Engineer: What is the starting design, and how does it sit?

Analyst: It is an antibody Fv against a nuclear transport factor 2 family protein from Gammaproteobacteria. Structures and outcomes alike are computed, not measured by experiment.

Engineer: The target sequence is MKPVRIIMIAALLAAAATSAADPGKTSPSRSEKAELTALVEAWIDAEVVDDREALEQILDEAFVSTFASGKTLDRTAYIDFIISQDIPPFTVTNDFMALHGDTAVVIDVSESGKTKFTWIAKRVHGQWKVLAQTFTSVQTP

The starting Fv is VH: EVKLVESGGDLVKPGGSLKLSCAASGFTFSDYWMSWVRQTPDKRLEWVATISKNGGSTYYPDSVKGRFTISRDNAKNTLYLQIDSLKSEDTAIYFCARSFRLPSMDYWGQGTSVTVSS VL: DIVMTQSPATLSVTPGDRVSLSCRASQTIRIYVHWYQQKSHESPRLLIKFANKLESGIPSRFSGSGSGSDFTLSINSVEPEDVGVYYCQNVFTMPTTFGGGTKLEIK

A model of the two together, with the target as the first chain:
């Protein structure tokens, strides 16, 4: 990953609901999908405009991010790193989204398709916060 | 105190050329992207060029691409705009602006006037 | 290219009025709009970044709102010194583009 391209470029896609509900596997409702889509857009925008206060509201106190290099940063180190970068506006495409109670697991894809990032969020008192993120390089065919 | 001072504006004939300069002071010039924005006689603002901190990337709208060249000399704290193949629609006040990659222009110079007339 | 459409073209007001200036983008630009003020015989002055972030040194009577494609610059109590032209700017995509401006004048 180039230093100036920490976050992926992609178009946002809504995940299709399954034809039948699976009680042991939670597909997000339309409302929940909209909330998590808005969260990642707000997260991206906060990174692009270097809004530390917004990042601190979006990322949980215990947030960790692991980069494709294997380097792991806590919330403070992650925000400091992001603010030091010159990140252009971008979008992502949703590859996967699932809820288990108040926990969401989301996989988004860069516009080039070369990077996936998995992020995990929790909902506390109706508010989503991001707990963790990891980047995975997609092997080119 | 941030200061940006443009110069080199003139009356020129169609097909002519000019080189505009912008002297910067009061900030670390090499830490900023720089832009040129022009204001036409009808008061419309049109972005015409942006250059990255080290000069490695330049950006133009289609209306001036191939005719305009933005450059910078970080040792001299100076931004340049070479304007070639001038057309009547290039008549404007040309502003130098301190910028970012998302080209917010947080400081503007006073402008230099370019008039293209036969 | 994203077209930024400002309305009204001219707004005539009395000091103390609350006013709103509209800017509409031809497609979504999320929050990526800036606002500028240009007084007569002066250069543009940055007022608001990213839809709602007031630039340092700008009076608190100015505010911005909106997201997506519809944006508003508000002045909660217009003062005579606010006379000038107000421009919005798309910074979501290249080329960055400006609206045609709204002229604010005092009756």
């Amino acid at each position: 990953m180039k230093p100036v391209r920490i976050i992926m470029i992609a178009a946002l896609l809504a995940a299709a609901a399954t034809s039948a509900a699976d009680p042991g596997k939670t597909s997000p409702s339309r409302s929940e999908k909209a909330e998590l889509t808005a969260l990642v857009e707000a997260w991206i925008d906060a990174e692009v405009v270097d809004d530390r206060e917004a990042l601190e509201q979006i990322l949980d106190e215990a947030f960790v991010s692991t980069f494709a290099s294997g380097k792991t940063l806590d919330r403070t180190a992650y925000i400091d790193f992001i603010i030091s970068q010159d990140i252009p506006p971008f979008t992502v495409t949703n590859d996967f989204m699932a809820l288990h109670g108040d926990t969401a697991v989301v996989i988004d894809v860069s516009e080039s398709g070369k990077t996936k990032f998995t992020w995990i969020a929790k909902r506390v008192h109706g508010q989503w916060k991001v707990l963790a993120q990891t980047f995975t390089s997609v092997q080119t065919p | 105190e941030v200061k940006l001072v443009e110069s080199g504006g003139d009356l020129v004939k169609p097909g002519g050329s000019l080189k505009l300069s912008c002297a910067a002071s009061g900030f670390t010039f090499s830490d900023y992207w720089m832009s040129w924005v022009r204001q036409t006689p009808d008061k419309r603002l049109e972005w015409v060029a942006t250059i990255s901190k080290n000069g490695g990337s330049t950006y133009y709208p289609d209306s001036v691409k191939g005719r305009f060249t933005i450059s910078r000399d970080n040792a001299k704290n100076t931004l340049y705009l070479q304007i070639d193949s001038l057309k009547s629609e290039d008549t404007a006040i040309y502003f130098c602006a301190r910028s970012f990659r998302l080209p917010s222009m947080d400081y503007w110079g006073q402008g230099t006037s370019v008039t293209v007339s036969s | 290219d994203i077209v930024m459409t400002q309305s009204p073209a001219t707004l005539s007001v009395t000091p103390g009025d609350r006013v709103s200036l509209s800017c509409r983008a031809s497609q979504t630009i999320r929050i990526y709009v800036h606002w500028y003020q240009q007084k007569s015989h002066e250069s543009p002055r940055l007022l608001i970044k990213f839809a709602n972030k007031l630039e340092s040194g700008i009076p608190s009577r100015f505010s911005g709102s909106g997201s997506g494609s519809d944006f508003t610059l508000s002045i909660n109590s217009v003062e005579p010194e606010d006379v000038g032209v107000y421009y919005c700017q798309n910074v979501f995509t290249m080329p960055t583009t400006f609206g045609g401006g709204t002229k604010l004048e005092i009756k």

Analyst: H: and L: mark the binder's heavy and light chains, each numbered sequentially. Unprefixed residues are the target's. The light chain meets a helix bearing Asp45, Val48 and Val49, along with neighbouring loops, while CDR-H3 lies against Val48 and the loop holding Asp86, Pro88 and Pro89.

Engineer: The first round makes two mutations, L: phenylalanine 50 to methionine and L: phenylalanine 92 to leucine. These rings rest on Val49 and Pro89, respectively. Is that predicted to be favourable?

Analyst: No, strongly unfavourable. The variant has no reliable pose. Flat rings may cover these nonpolar residues better than flexible chains, though either mutation could be responsible.

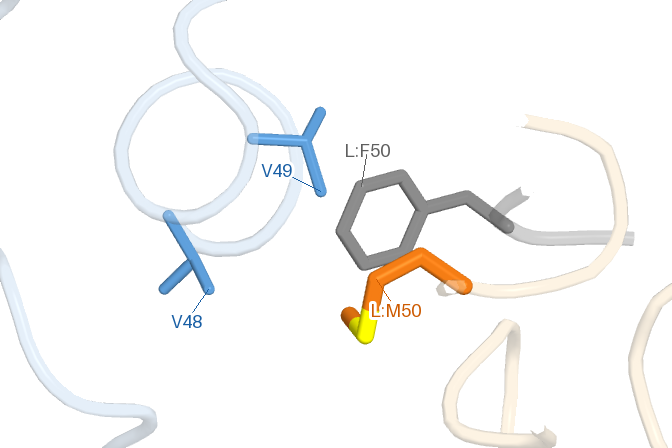
L: phenylalanine 50 to methionine near Val48 and Val49, with the old side chain gray, the new one orange and the target blue. Only one of the repeated predictions is pictured each time, with dashes for its possible hydrogen bonds; a bond that most other predictions lack is treated as absent in the text.

Engineer: Next come L: lysine 53 to leucine and L: phenylalanine 92 to serine. The lysine forms a salt bridge with Asp51, and the ring touches Pro89. Does the modelled variant hold on as well?

Analyst: No, far less well, and its placement is uncertain. Leucine cannot pair with an acid and serine offers little nonpolar surface, so both may contribute.

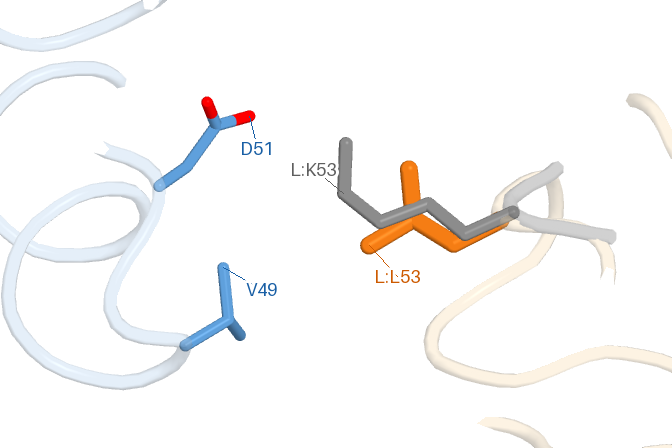
L: lysine 53 to leucine, laid onto the earlier pose beside Val49 and Asp51.

Engineer: Take H: leucine 102 to glycine with L: phenylalanine 50 to leucine. H:Leu102 lies against Val48 and Pro89, and L:Phe50 against Val49. Does complementarity improve?

Analyst: No, predicted binding worsens sharply, with no dependable pose. Removing one side chain and shrinking another probably leaves the valines poorly covered.

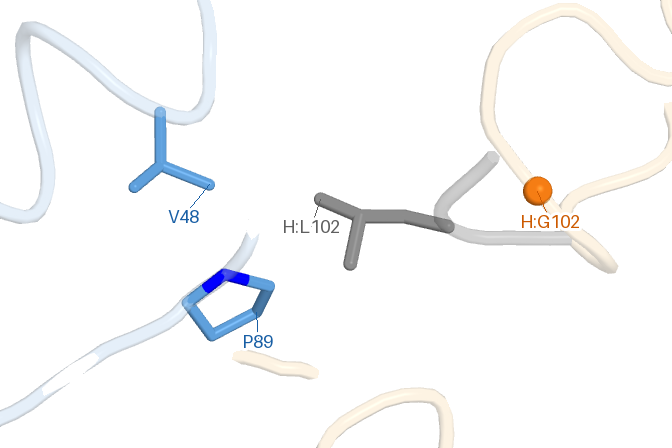
H: leucine 102 to glycine, laid onto the earlier pose near Val48 and Pro89.

Engineer: Now H: arginine 101 to lysine, where the arginine rests on Asp86 and Pro88, joins H: leucine 102 to arginine, at that Val48 and Pro89 contact. Would this be preferred?

Analyst: Yes, it is predicted to bind better and becomes the running best. H:Lys101 forms a salt bridge with Asp50 and a hydrogen bond to the Val48 backbone, while H:Arg102 lies on Pro88. Added positive charge plausibly suits this acidic surface, but the mutations share the credit.

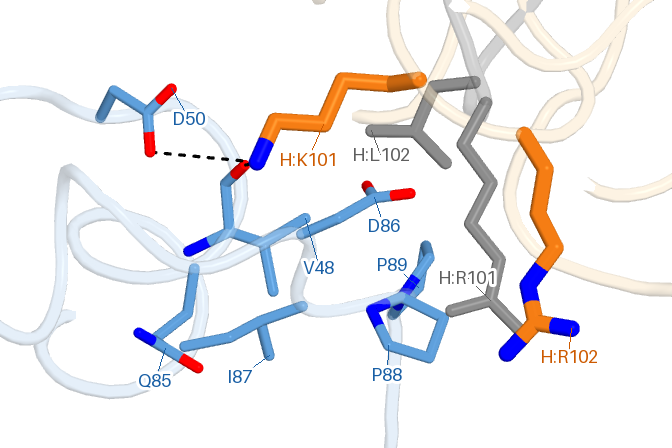
H: arginine 101 to lysine and H: leucine 102 to arginine, with Val48, Asp50, Asp86 and Pro88.

Engineer: Consider L: arginine 30 to serine with L: phenylalanine 50 to isoleucine, over Val49. The arginine touches Glu41, pairs with Asp45 and hydrogen-bonds to the Phe90 backbone. Does this undermine the running best?

Analyst: Yes, severely, in the prediction. No trustworthy pose emerges. Serine lacks arginine's reach and charge, and losing the ring may compound that.

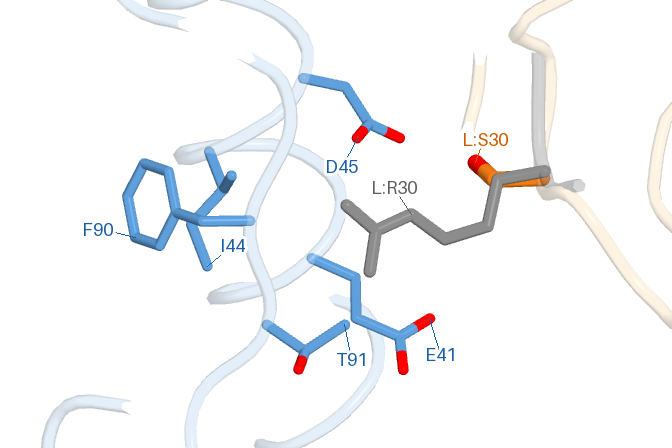
L: arginine 30 to serine, laid onto the earlier pose near Glu41, Asp45 and Phe90.

Engineer: What about H: lysine 101 to arginine and L: arginine 30 to lysine? The former contacts Val48 and Asp50, the latter Glu41, Asp45 and Phe90. Is the exchange favourable?

Analyst: No, it is computed to be very unfavourable, without a clear pose. Both charges survive, so shape and hydrogen-bond geometry probably matter too. Arginine's broad tip can bridge partners differently from lysine's compact one.

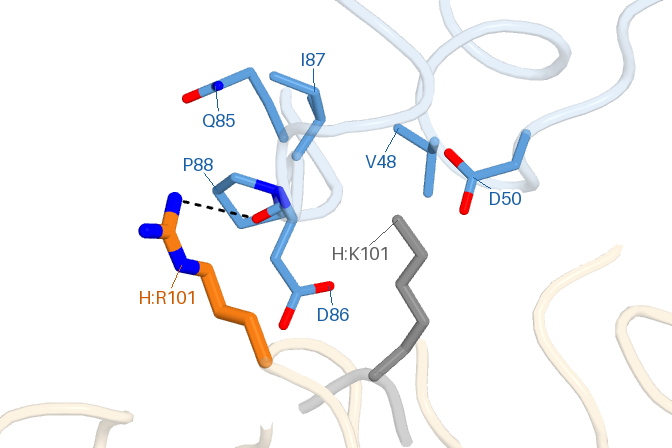
H: lysine 101 to arginine, near Val48, Asp50 and Asp86.

Engineer: This round pairs H: asparagine 54 to aspartate with L: lysine 53 to arginine. The asparagine has no lasting contact, while the lysine touches Val49 and pairs with Asp51. Does it hold on as well?

Analyst: Yes, it is predicted to hold better, and both mutations carry forward. H:Asp54 also makes no steady contact, and L:Arg53 keeps the same partners. H:Lys101 gains packing and a backbone hydrogen bond with Asp86, and L:Phe50 reaches Val48, although L:Arg30 loses its bond to Phe90. A subtle reseating may explain the gain.

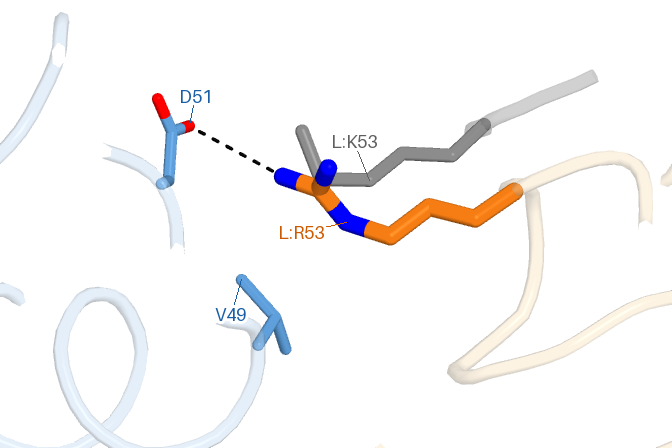
L: lysine 53 to arginine, beside Val49 and Asp51.

Engineer: Next are H: proline 103 to lysine and L: arginine 30 to tyrosine. The proline has no steady partner, and the arginine contacts Glu41 and Asp45. Does the fit improve?

Analyst: No, modelled binding is much worse, and the pose is unresolved. Tyrosine cannot replace the salt bridge to Asp45, a likely cost, though the lysine may also interfere.

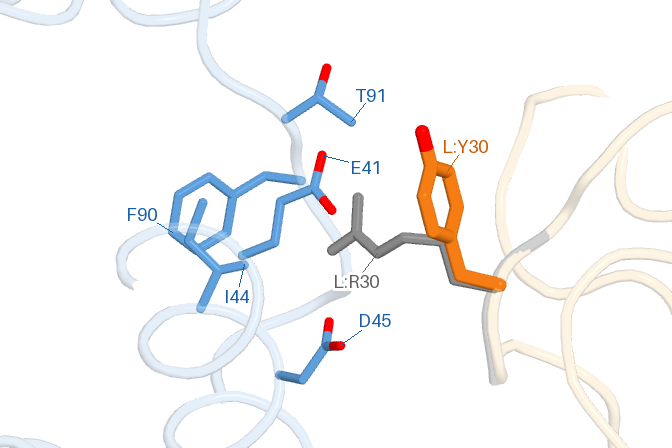
L: arginine 30 to tyrosine, laid onto the earlier pose near Glu41 and Asp45.

Engineer: Would H: arginine 102 to tyrosine with L: isoleucine 31 to histidine be preferred? The old residues sit against Pro88 and Asp45, respectively.

Analyst: No, the running best is predicted to bind far better. The variant cannot be placed with confidence. Either new ring might crowd its site, and tyrosine also removes a positive charge.

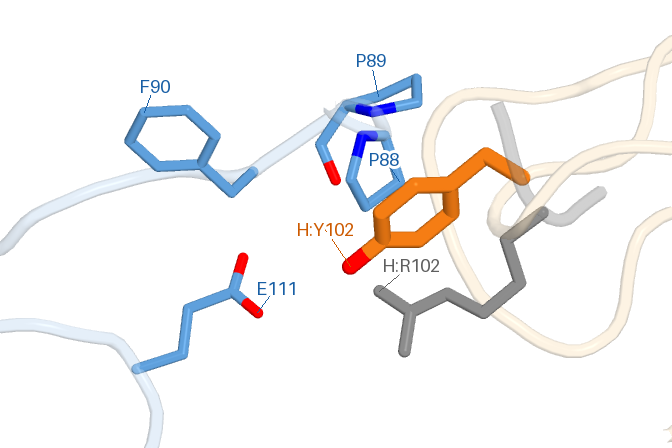
H: arginine 102 to tyrosine, laid onto the earlier pose near Pro88 and Pro89.

Engineer: Take H: phenylalanine 100 to tryptophan and L: tyrosine 32 to arginine. The phenylalanine grazes Asp86. The tyrosine hydrogen-bonds to Asp45 and lies against it, Val48 and Pro89. Does this undermine the interface?

Analyst: Yes, the predicted loss is large, with no credible pose. Tyrosine serves polar and nonpolar neighbours at once, which arginine may fail to do. Tryptophan's bulk is another possible cause.

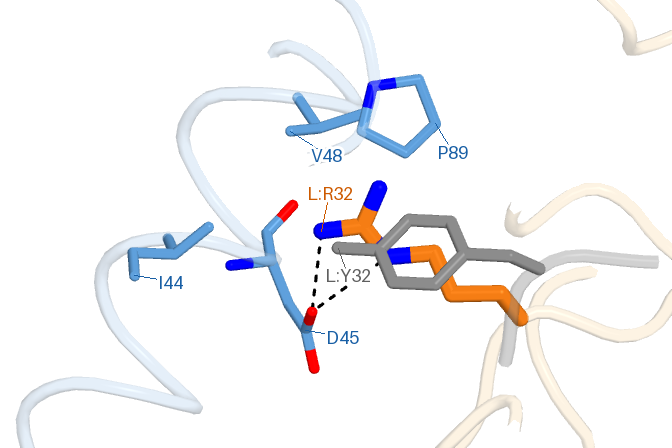
L: tyrosine 32 to arginine, among Asp45, Val48 and Pro89.

Engineer: Are H: phenylalanine 100 to tyrosine and L: valine 91 to threonine favourable? The originals only brush Asp86 and Pro89.

Analyst: No, the prediction is strongly unfavourable. Neither new residue keeps a steady contact, and the binder shifts. H:Lys101 loses its bonds to Val48, Asp50 and Asp86. It and H:Arg102 now pair with Glu111, and L:Arg30 with Glu41, evidently without compensating. The added hydroxyls may disturb how the binder's loops sit.

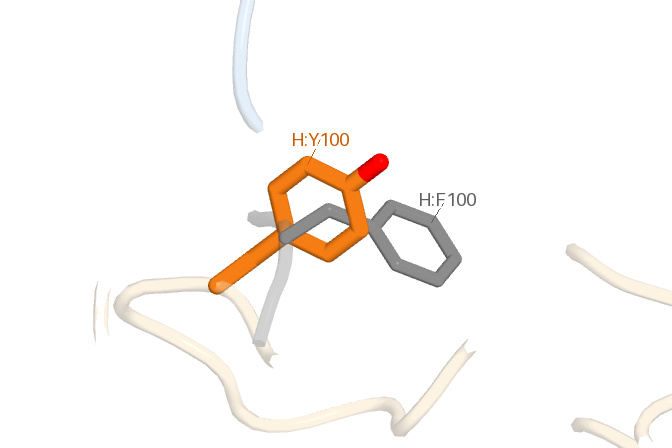
H: phenylalanine 100 to tyrosine, with the old binder laid onto the new pose and no target residue near enough to draw.

Engineer: Now L: arginine 53 to lysine, at Val49 and Asp51, comes with L: valine 91 to leucine, at the edge of Pro89. Does it hold on as well?

Analyst: No, it is expected to hold less well. L:Lys53 keeps Asp51 but leaves Val49, and L:Leu91 still just skims Pro89. H:Arg102 loses Pro88, and H:Lys101 trades its packing and backbone bond with Asp86 for a salt bridge. L:Arg30 regains Phe90 and L:Phe92 touches Pro89, but the lost contacts seem to count for more.

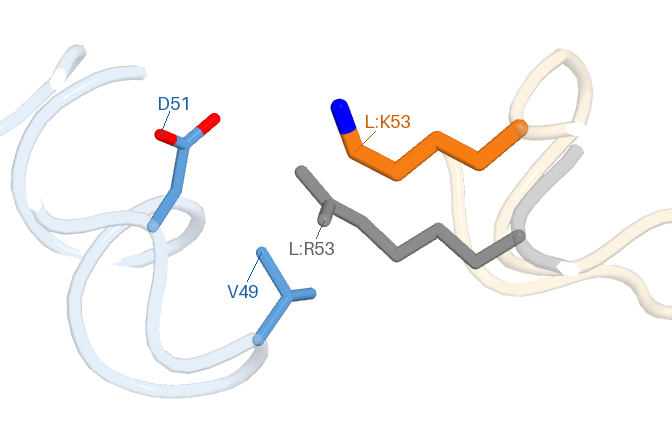
L: arginine 53 to lysine, beside Val49 and Asp51.

Engineer: Does H: proline 103 to valine, alone, improve complementarity? That proline has no consistent target contact.

Analyst: Yes, predicted binding improves, making this the running best. Valine has no steady partner either, so contacts don't explain it. Releasing proline's backbone constraint might help CDR-H3 settle.

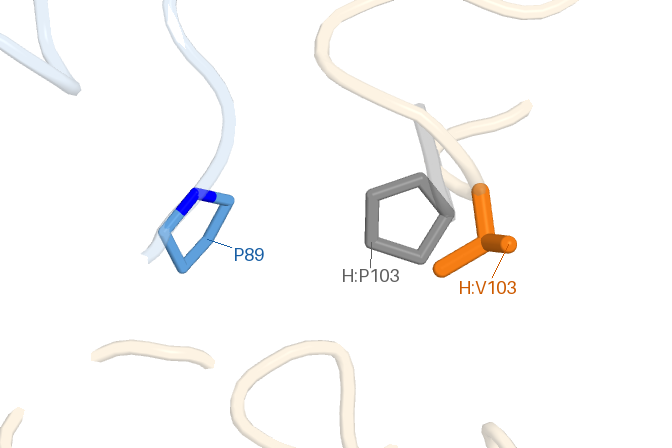
H: proline 103 to valine, near Pro89.

Engineer: Would H: phenylalanine 100 to leucine with L: phenylalanine 50 to isoleucine be preferred? The first ring grazes Asp86, and the second covers Val48 and Val49.

Analyst: No, the running best is far ahead in predicted binding. H:Leu100 still brushes Asp86, but L:Ile50 reaches only Val49. Reduced coverage of the valines is a plausible cause, though the mutations aren't separated.

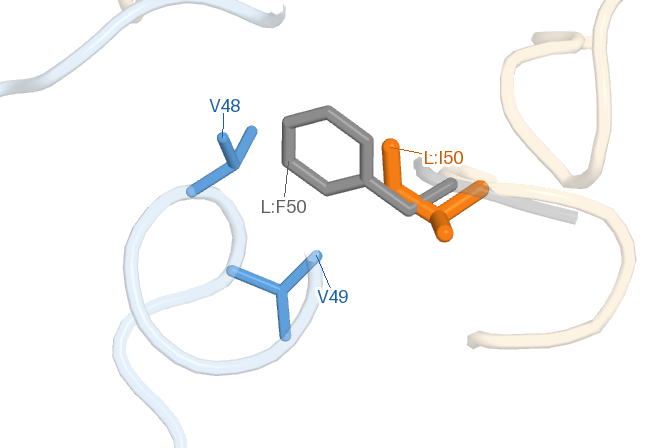
L: phenylalanine 50 to isoleucine, beside Val48 and Val49.

Engineer: Which design is best overall?

Analyst: The one carrying H:Asp54, H:Lys101, H:Arg102, H:Val103 and L:Arg53. It is predicted to bind far better than the start, with a confidently modelled interface. Its sequence is VH: EVKLVESGGDLVKPGGSLKLSCAASGFTFSDYWMSWVRQTPDKRLEWVATISKDGGSTYYPDSVKGRFTISRDNAKNTLYLQIDSLKSEDTAIYFCARSFKRVSMDYWGQGTSVTVSS VL: DIVMTQSPATLSVTPGDRVSLSCRASQTIRIYVHWYQQKSHESPRLLIKFANRLESGIPSRFSGSGSGSDFTLSINSVEPEDVGVYYCQNVFTMPTTFGGGTKLEIK

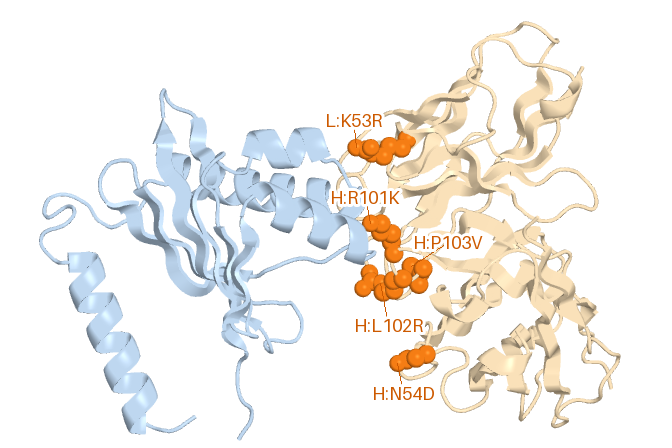
The final complex, target pale blue and binder pale orange, with side chains that differ from the start as orange spheres.

Engineer: What does this target want from a binder?

Analyst: The predictions favor positive charges around a nonpolar centre. In the best design, L:Arg30 pairs with Glu41 and Asp45, and L:Arg53 with Asp51. H:Lys101 links Asp50, Val48 and Asp86, while H:Arg102 rests on Pro88. Aromatic rings supply much of the packing, with L:Phe50 over both valines, L:Tyr32 joining Asp45 to Val48 and Pro89, and L:Phe92 on Thr91. L:Ile31 adds contact with Asp45. Behind them, valine is favored over proline at H:103.

The predictions argue against replacing those rings or H:Phe100, removing the charges, or treating lysine and arginine as interchangeable. Apart from H:Val103, all of this rests on paired mutations, so each position's share remains an inference.